Side-chain changes in a nanobody modelled against a Phaeodactylibacter nucleotidyltransferase domain protein

The binder covers a surface of this nucleotidyltransferase domain-containing protein where a strand runs alongside a helix, with hydrophobic and aromatic side chains bordered by acidic ones. All structures and outcomes here are computed, and none has been tested by experiment.

The target sequence is: MERVEFNGIPERVKAKVAEVDAEARVILFGSRARGDHKSDSDWDFLIITRQKVSPSIYNKIGALLYDIELDAEQIISYIIENEDTWHKYQESELYKYVKEEGIEVFVSKAA

The starting nanobody sequence is: EVQLVESGGGVVQPGGSLRLSCVASRIPFPIYTMAWYRQTPGNQRDWLATISSRGFTRYADSVKGRFTVSRDNAKNTVYLQMNSLRPEDTALYYCRDNIFKYWGQGTLVTVSS

The two are predicted to dock like this:
Amino acid sequence: MERVEFNGIPERVKAKVAEVDAEARVILFGSRARGDHKSDSDWDFLIITRQKVSPSIYNKIGALLYDIELDAEQIISYIIENEDTWHKYQESELYKYVKEEGIEVFVSKAA
Amino acid sequence: EVQLVESGGGVVQPGGSLRLSCVASRIPFPIYTMAWYRQTPGNQRDWLATISSRGFTRYADSVKGRFTVSRDNAKNTVYLQMNSLRPEDTALYYCRDNIFKYWGQGTLVTVSS
Repeated sequence: MERVEFNGIPERVKAKVAEVDAEARVILFGSRARGDHKSDSDWDFLIITRQKVSPSIYNKIGALLYDIELDAEQIISYIIENEDTWHKYQESELYKYVKEEGIEVFVSKAA
Repeated sequence: EVQLVESGGGVVQPGGSLRLSCVASRIPFPIYTMAWYRQTPGNQRDWLATISSRGFTRYADSVKGRFTVSRDNAKNTVYLQMNSLRPEDTALYYCRDNIFKYWGQGTLVTVSS
């Protein structure tokens, strides 16, 4: 289920991540994906990239998402994983959370 | 494995101050949102404050204006500065990683007159 909140946070995150990696997947998880969040709950995202995960990609994406945090006054929690290595962690707790409750964010190019 | 270690708890008089620390290891700390919680016996853990990887913060109404969360990414450490402490602030204080949902073991704060 796609959740569209006031300000469209998941779509904004996807759009900013796409500036760094147009093929990256953005997956919402946590209470916002489950629908049992509180108004002060953070937004949890897994970002799966085809690029090497490095301090450089974290800095680029981090700066872009921080702009959203300031504008929307919302906490955005995220982790960046590489597409090839992410599948190796099928038994991890994070993988299980994402598998059970994750919602992949799709963004229309109508803008 | 992610490891969170809180410290800085102790006994303080009402009106006093303490600074708690949470040192994170085995994670790329600067990218994680971290939070502080507290727990009294017989109750659920209460959320106090959250800090994003780049320093955006949110506070529970009960501590707003008295507590300040901050981070030093070079030291993989998050801090909770607690001012104007009251007896009802007596609790076990935990830090939490909001991505992997790991908890530290806690540090005890006692505010007694």

Residues are numbered sequentially along each chain, not by an antibody scheme. Mutations are always in the binder, and each variant is compared with the incumbent, the best design so far.

The first variant changes S to N at position 52, F to V at position 56 and N to Q at position 98. In CDR2, S52 hydrogen-bonds to target E69 and F56 lies across target E69, L70 and E73 to I75; in CDR3, N98 hydrogen-bonds to target D42. The variant is predicted to destabilize the complex greatly. No reliable binding arrangement emerges, so the individual effects are unknown.

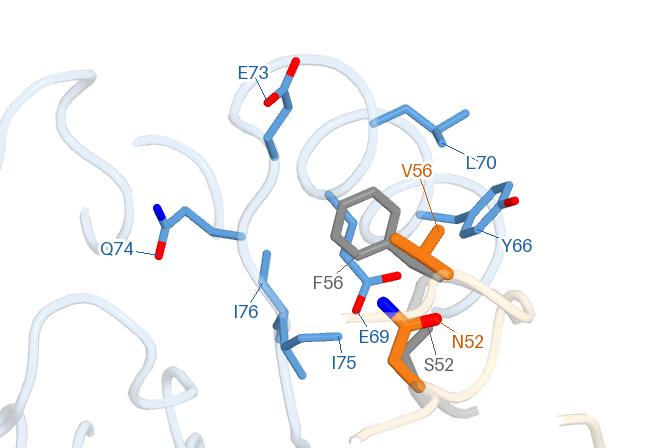
Positions 52 (S to N) and 56 (F to V), overlaid on the earlier pose near target E69 and I75, with old side chains gray, new ones orange and target residues blue. Here and below, any dashes link polar atoms that lie close in one sampled model; the description keeps to bonds found in a majority of the models.

Next come T to F at position 50, R to L at position 54 and F to E at position 56. T50 touches target I75, R54 rests on target helix residues G62, A63 and Y66, and F56 covers the neighboring patch. Severe destabilization is predicted, and the binder cannot be placed with confidence. A glutamate beside target E69 and E73 may contribute through repulsion.

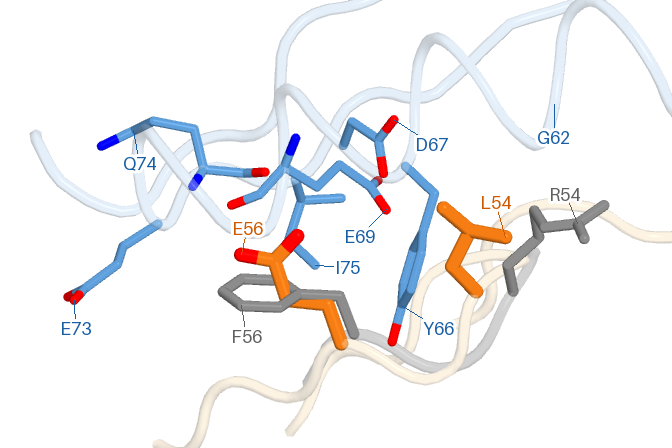
Positions 54 (R to L) and 56 (F to E), overlaid on the earlier pose near target Y66, E69 and E73.

Another variant combines F to M at position 56, I to M at position 99 and F to V at position 100. Besides the F56 patch, this involves CDR3, where I99 contacts target S77 to I79 and L94, and F100 contacts target I79 and L94. These mutations are predicted to destabilize the complex sharply, leaving its geometry uncertain. Hydrophobicity alone apparently does not suffice across these sites.

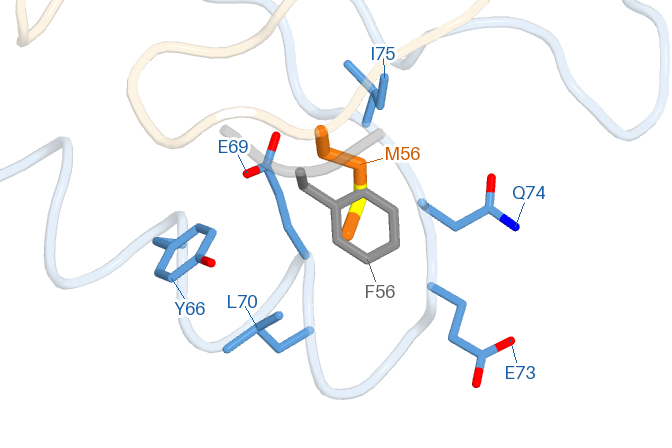
F to M at position 56, near target E69, L70 and I75.

F to L at position 56 is then paired with K to R at position 101 and Y to L at position 102. F56 has its broad contact, K101 meets target Y97 and forms a salt bridge with target D44, and Y102 has no stable partner. The combination is predicted to stabilize the complex and becomes the incumbent. L56 keeps only target E69 and I75, and L102 makes no lasting contact. R101 stays on target Y97 and pairs with target E101, despite the like charge of target R34 nearby. Arginine's reach may help, but no single mutation can be credited.

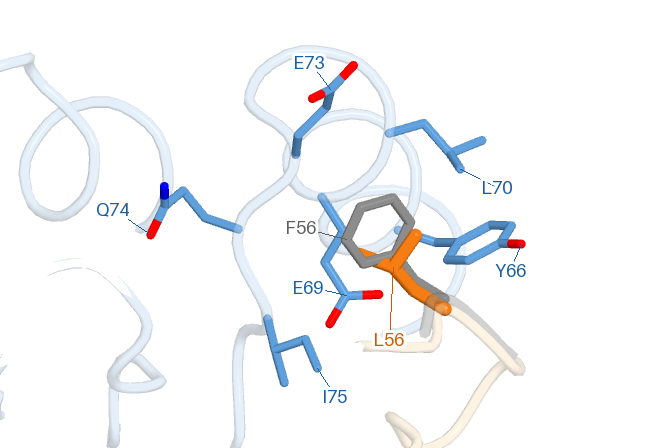
F to L at position 56, near target E69 and I75.

The next mutations are I to A at position 31, R to F at position 54 and F to Y at position 100. I31 in CDR1 touches target Y58, R54 lies on the helix, and F100 meets target I79 and L94. The complex is predicted to be much less stable. Without a dependable model of it, the cause remains open.

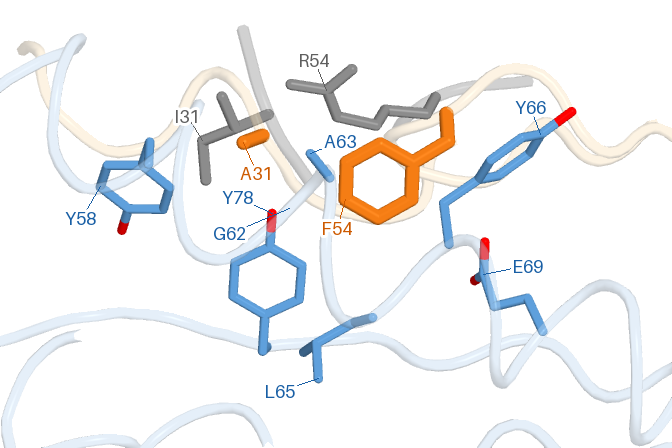
Positions 31 (I to A) and 54 (R to F), near target Y58, G62 and Y66.

G to L at position 55 replaces a CDR2 residue that only grazes target Y66. This alone is predicted to destabilize the complex greatly, and no credible pose results. The lost contact is too small to explain this; the loop may need a backbone conformation that glycine adopts most easily.

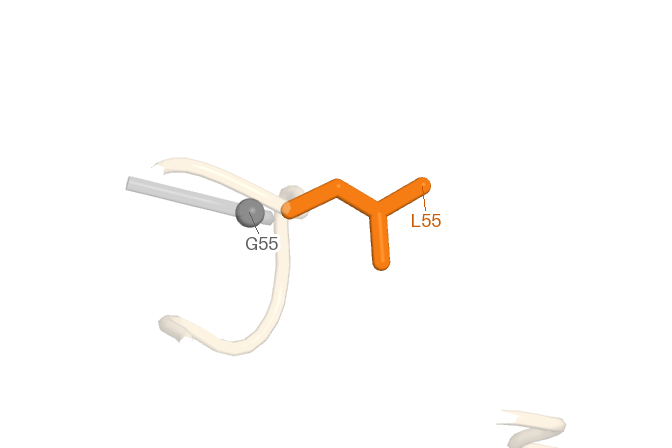
G to L at position 55, with no target residue close enough to draw.

Y to N at position 32 replaces a CDR1 ring that leans on target I79. The mutation is predicted to stabilize the complex and is carried forward. N32 contacts target S77 and Y78 and hydrogen-bonds to the Y78 backbone, while binder F29 moves from target P55 onto I79 and binder I31 leaves target Y58. A small amide probably suits the exposed backbone of this strand.

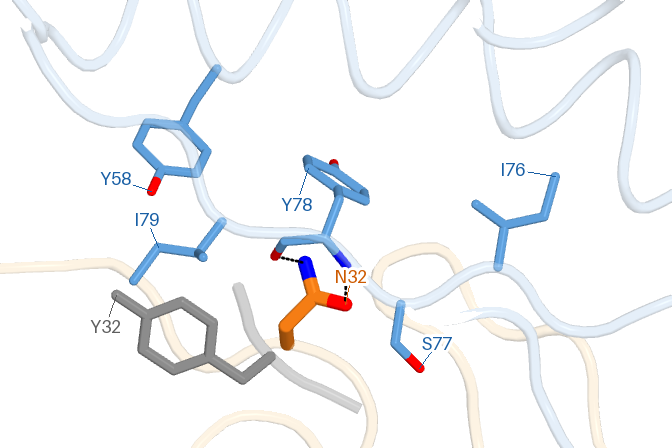
Y to N at position 32, near target S77, Y78 and I79.

A further variant has S to A at position 52, I to L at position 99 and R to K at position 101. S52 bonds to target E69, I99 lies along the strand and target L94, and R101 pairs with target E101. Destabilization is predicted. A52 touches target I75 without a hydrogen bond, L99 trades target L94 for target F29, and K101 retains only target Y97. The lost polar interactions are a plausible cause, though they are not separated from the packing change.

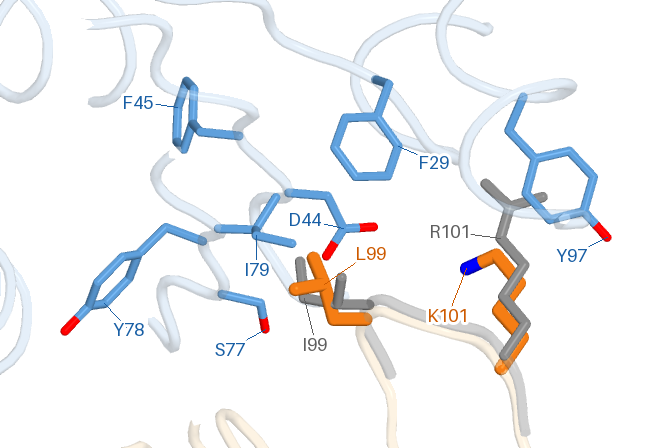
Positions 99 (I to L) and 101 (R to K), near target F29, I79 and Y97.

N to S at position 32, S to T at position 52 and R to E at position 54 follow. N32 and S52 bond to target Y78 and E69, respectively, and R54 now hydrogen-bonds to target N59 and G62 as well as lying on the helix. The set is predicted to destabilize the complex heavily and yields no trustworthy pose. Reversing a charge near the acidic residues of the target helix may be partly responsible.

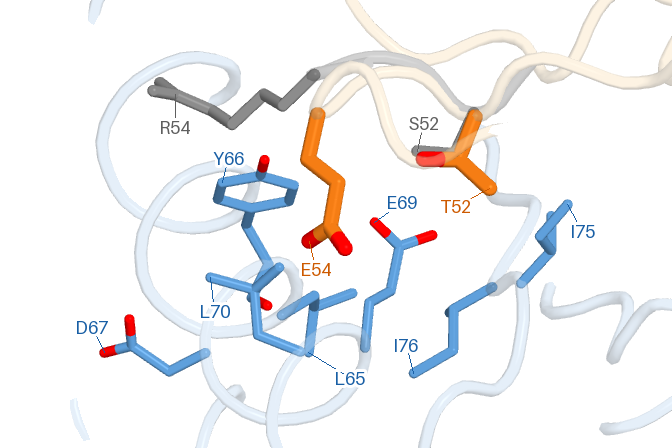
Positions 52 (S to T) and 54 (R to E), overlaid on the earlier pose near target Y66, D67 and E69.

The following variant carries F to L at position 29, P to I at position 30 and G to A at position 55. Binder F29 contacts target I79, P30 contacts target Y58, and G55 skims target Y66. A large loss of stability is predicted. L29 shifts to target V53, S54, P55 and Y58, I30 stays on Y58, and A55 has no steady partner. Removing both a proline and a glycine may disturb the loops' shapes.

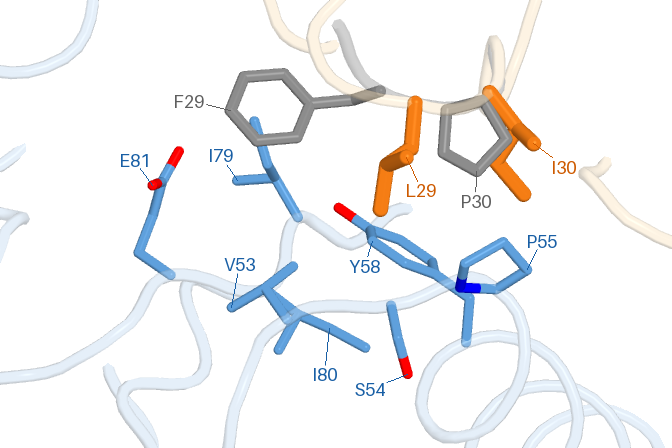
Positions 29 (F to L) and 30 (P to I), near target V53, P55, Y58 and I79.

R to I at position 54 alters only the residue that bonds to target N59 and G62 and rests on A63 and Y66. It is predicted to destabilize the complex drastically, with no well-defined pose. Arginine can probably both lie along the helix and donate hydrogen bonds to its backbone, a combination that isoleucine, leucine, phenylalanine and glutamate all lack.

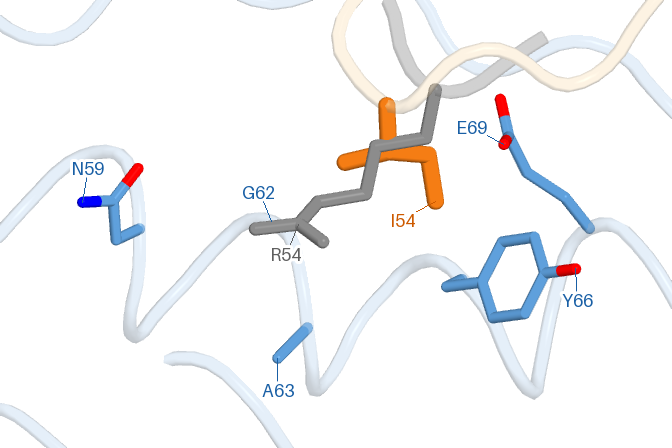
R to I at position 54, near target N59, G62 and Y66.

P to K at position 28 changes a CDR1 residue with no persistent target contact. Predicted stability is about the same, and the incumbent stays. K28 merely brushes target Y89, suggesting a peripheral position.

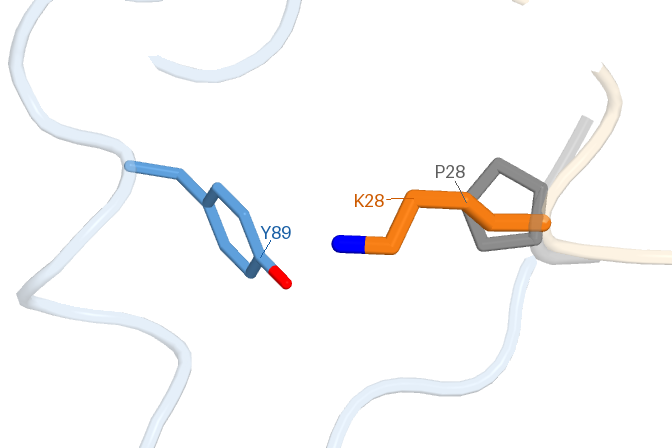
P to K at position 28, near target Y89.

S to A at position 53 removes a hydroxyl that bonds to target Y78. This is predicted to leave stability essentially unchanged and is not retained. A53 rests against Y78 instead, and although binder R54 loses its bonds to the target backbone, binder F29 gains contact with target Y89. The gains and losses may roughly cancel.

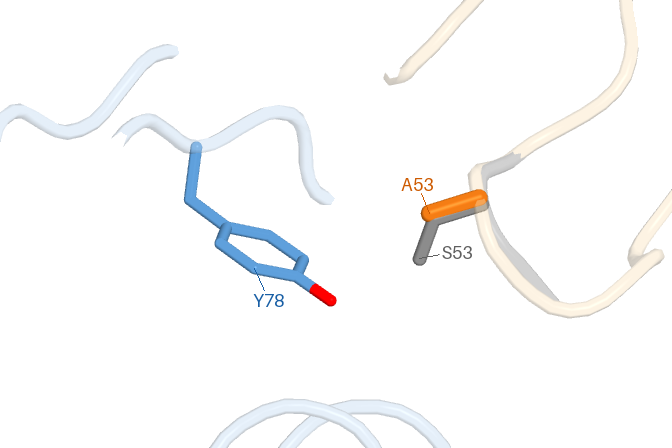
S to A at position 53, near target Y78.

F to R at position 29 replaces the binder ring lying on target I79. The change is predicted to stabilize the complex, giving a new incumbent. R29 keeps that contact, adds target V53 and Y58, and forms a salt bridge with target E81. Its long stem likely preserves the packing while its charged tip reaches the acidic rim.

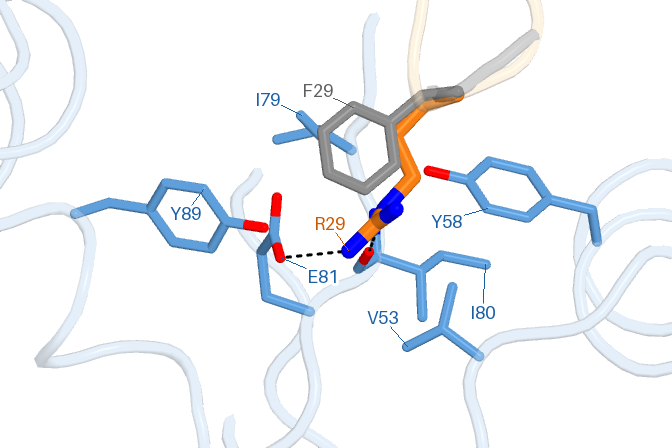
F to R at position 29, near target V53, Y58, I79 and E81.

N to L at position 32 exchanges the amide that contacts target S77 and bonds to the Y78 backbone. Strong destabilization is predicted. L32 touches only target I79, as the original tyrosine did. Since leucine and asparagine are similar in size, the backbone hydrogen bond probably matters more than smallness.

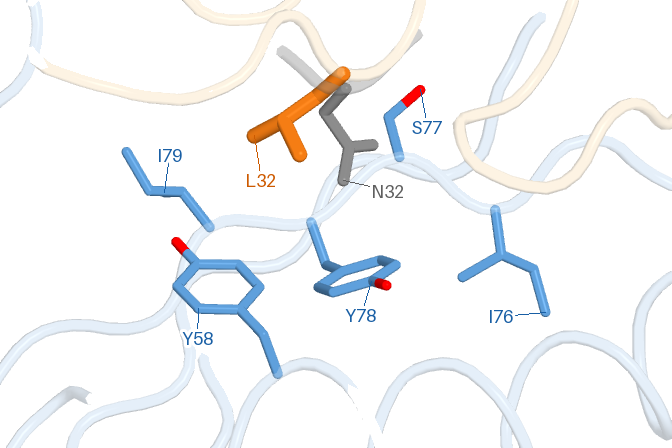
N to L at position 32, near target S77, Y78 and I79.

Another set comprises S to G at position 52, S to Q at position 53 and F to P at position 100. The serines bond to target E69 and Y78, respectively, and F100 covers target I79 and L94. Together the mutations are predicted to destabilize the complex greatly. G52 scarcely reaches target I75, Q53 bonds to the target Y78 backbone, and the P100 backbone bonds to target Y97, while binder N32 loses packing on the strand. The new bonds apparently cannot offset the losses.

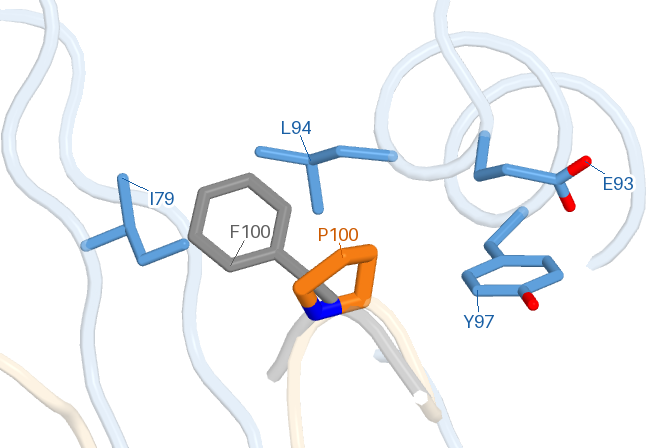
F to P at position 100, near target I79, L94 and Y97.

N to K at position 98 replaces the hydrogen-bonding partner of target D42. The predicted effect on stability is negligible, so the incumbent stands. K98 forms a salt bridge with D42, which may be worth no more than the neutral bond it replaces.

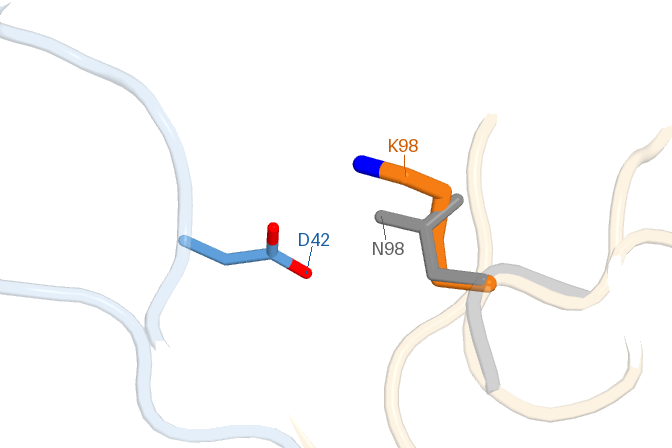
N to K at position 98, near target D42.

The best design carries R29, N32, L56, R101 and L102. It is predicted to form a far more stable complex than the starting nanobody, with a confidently modelled interface.

Its sequence is: EVQLVESGGGVVQPGGSLRLSCVASRIPRPINTMAWYRQTPGNQRDWLATISSRGLTRYADSVKGRFTVSRDNAKNTVYLQMNSLRPEDTALYYCRDNIFRLWGQGTLVTVSS

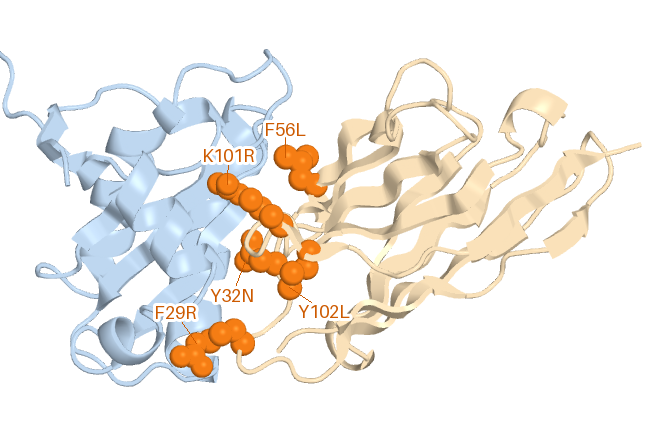
The whole final complex, with the target pale blue, the binder pale orange and side chains differing from the start as orange spheres.

For this target, the predictions favor a hydrogen-bonding amide at binder position 32 against the target Y78 backbone, arginine at 29 reaching across target I79 to E81, and arginine at 54 along the target helix from N59 to Y66. With support only from combined mutations, they also favor S52 facing target E69, leucine at 56 on target I75, I99 and F100 over target I79 and L94, and R101 beside target Y97 and E101. Binder positions 28, 53 and 98 tolerate the replacements tried. The predictions argue against hydrophobic residues at 32 or 54, replacing G55 and, less conclusively, placing acidic residues in CDR2.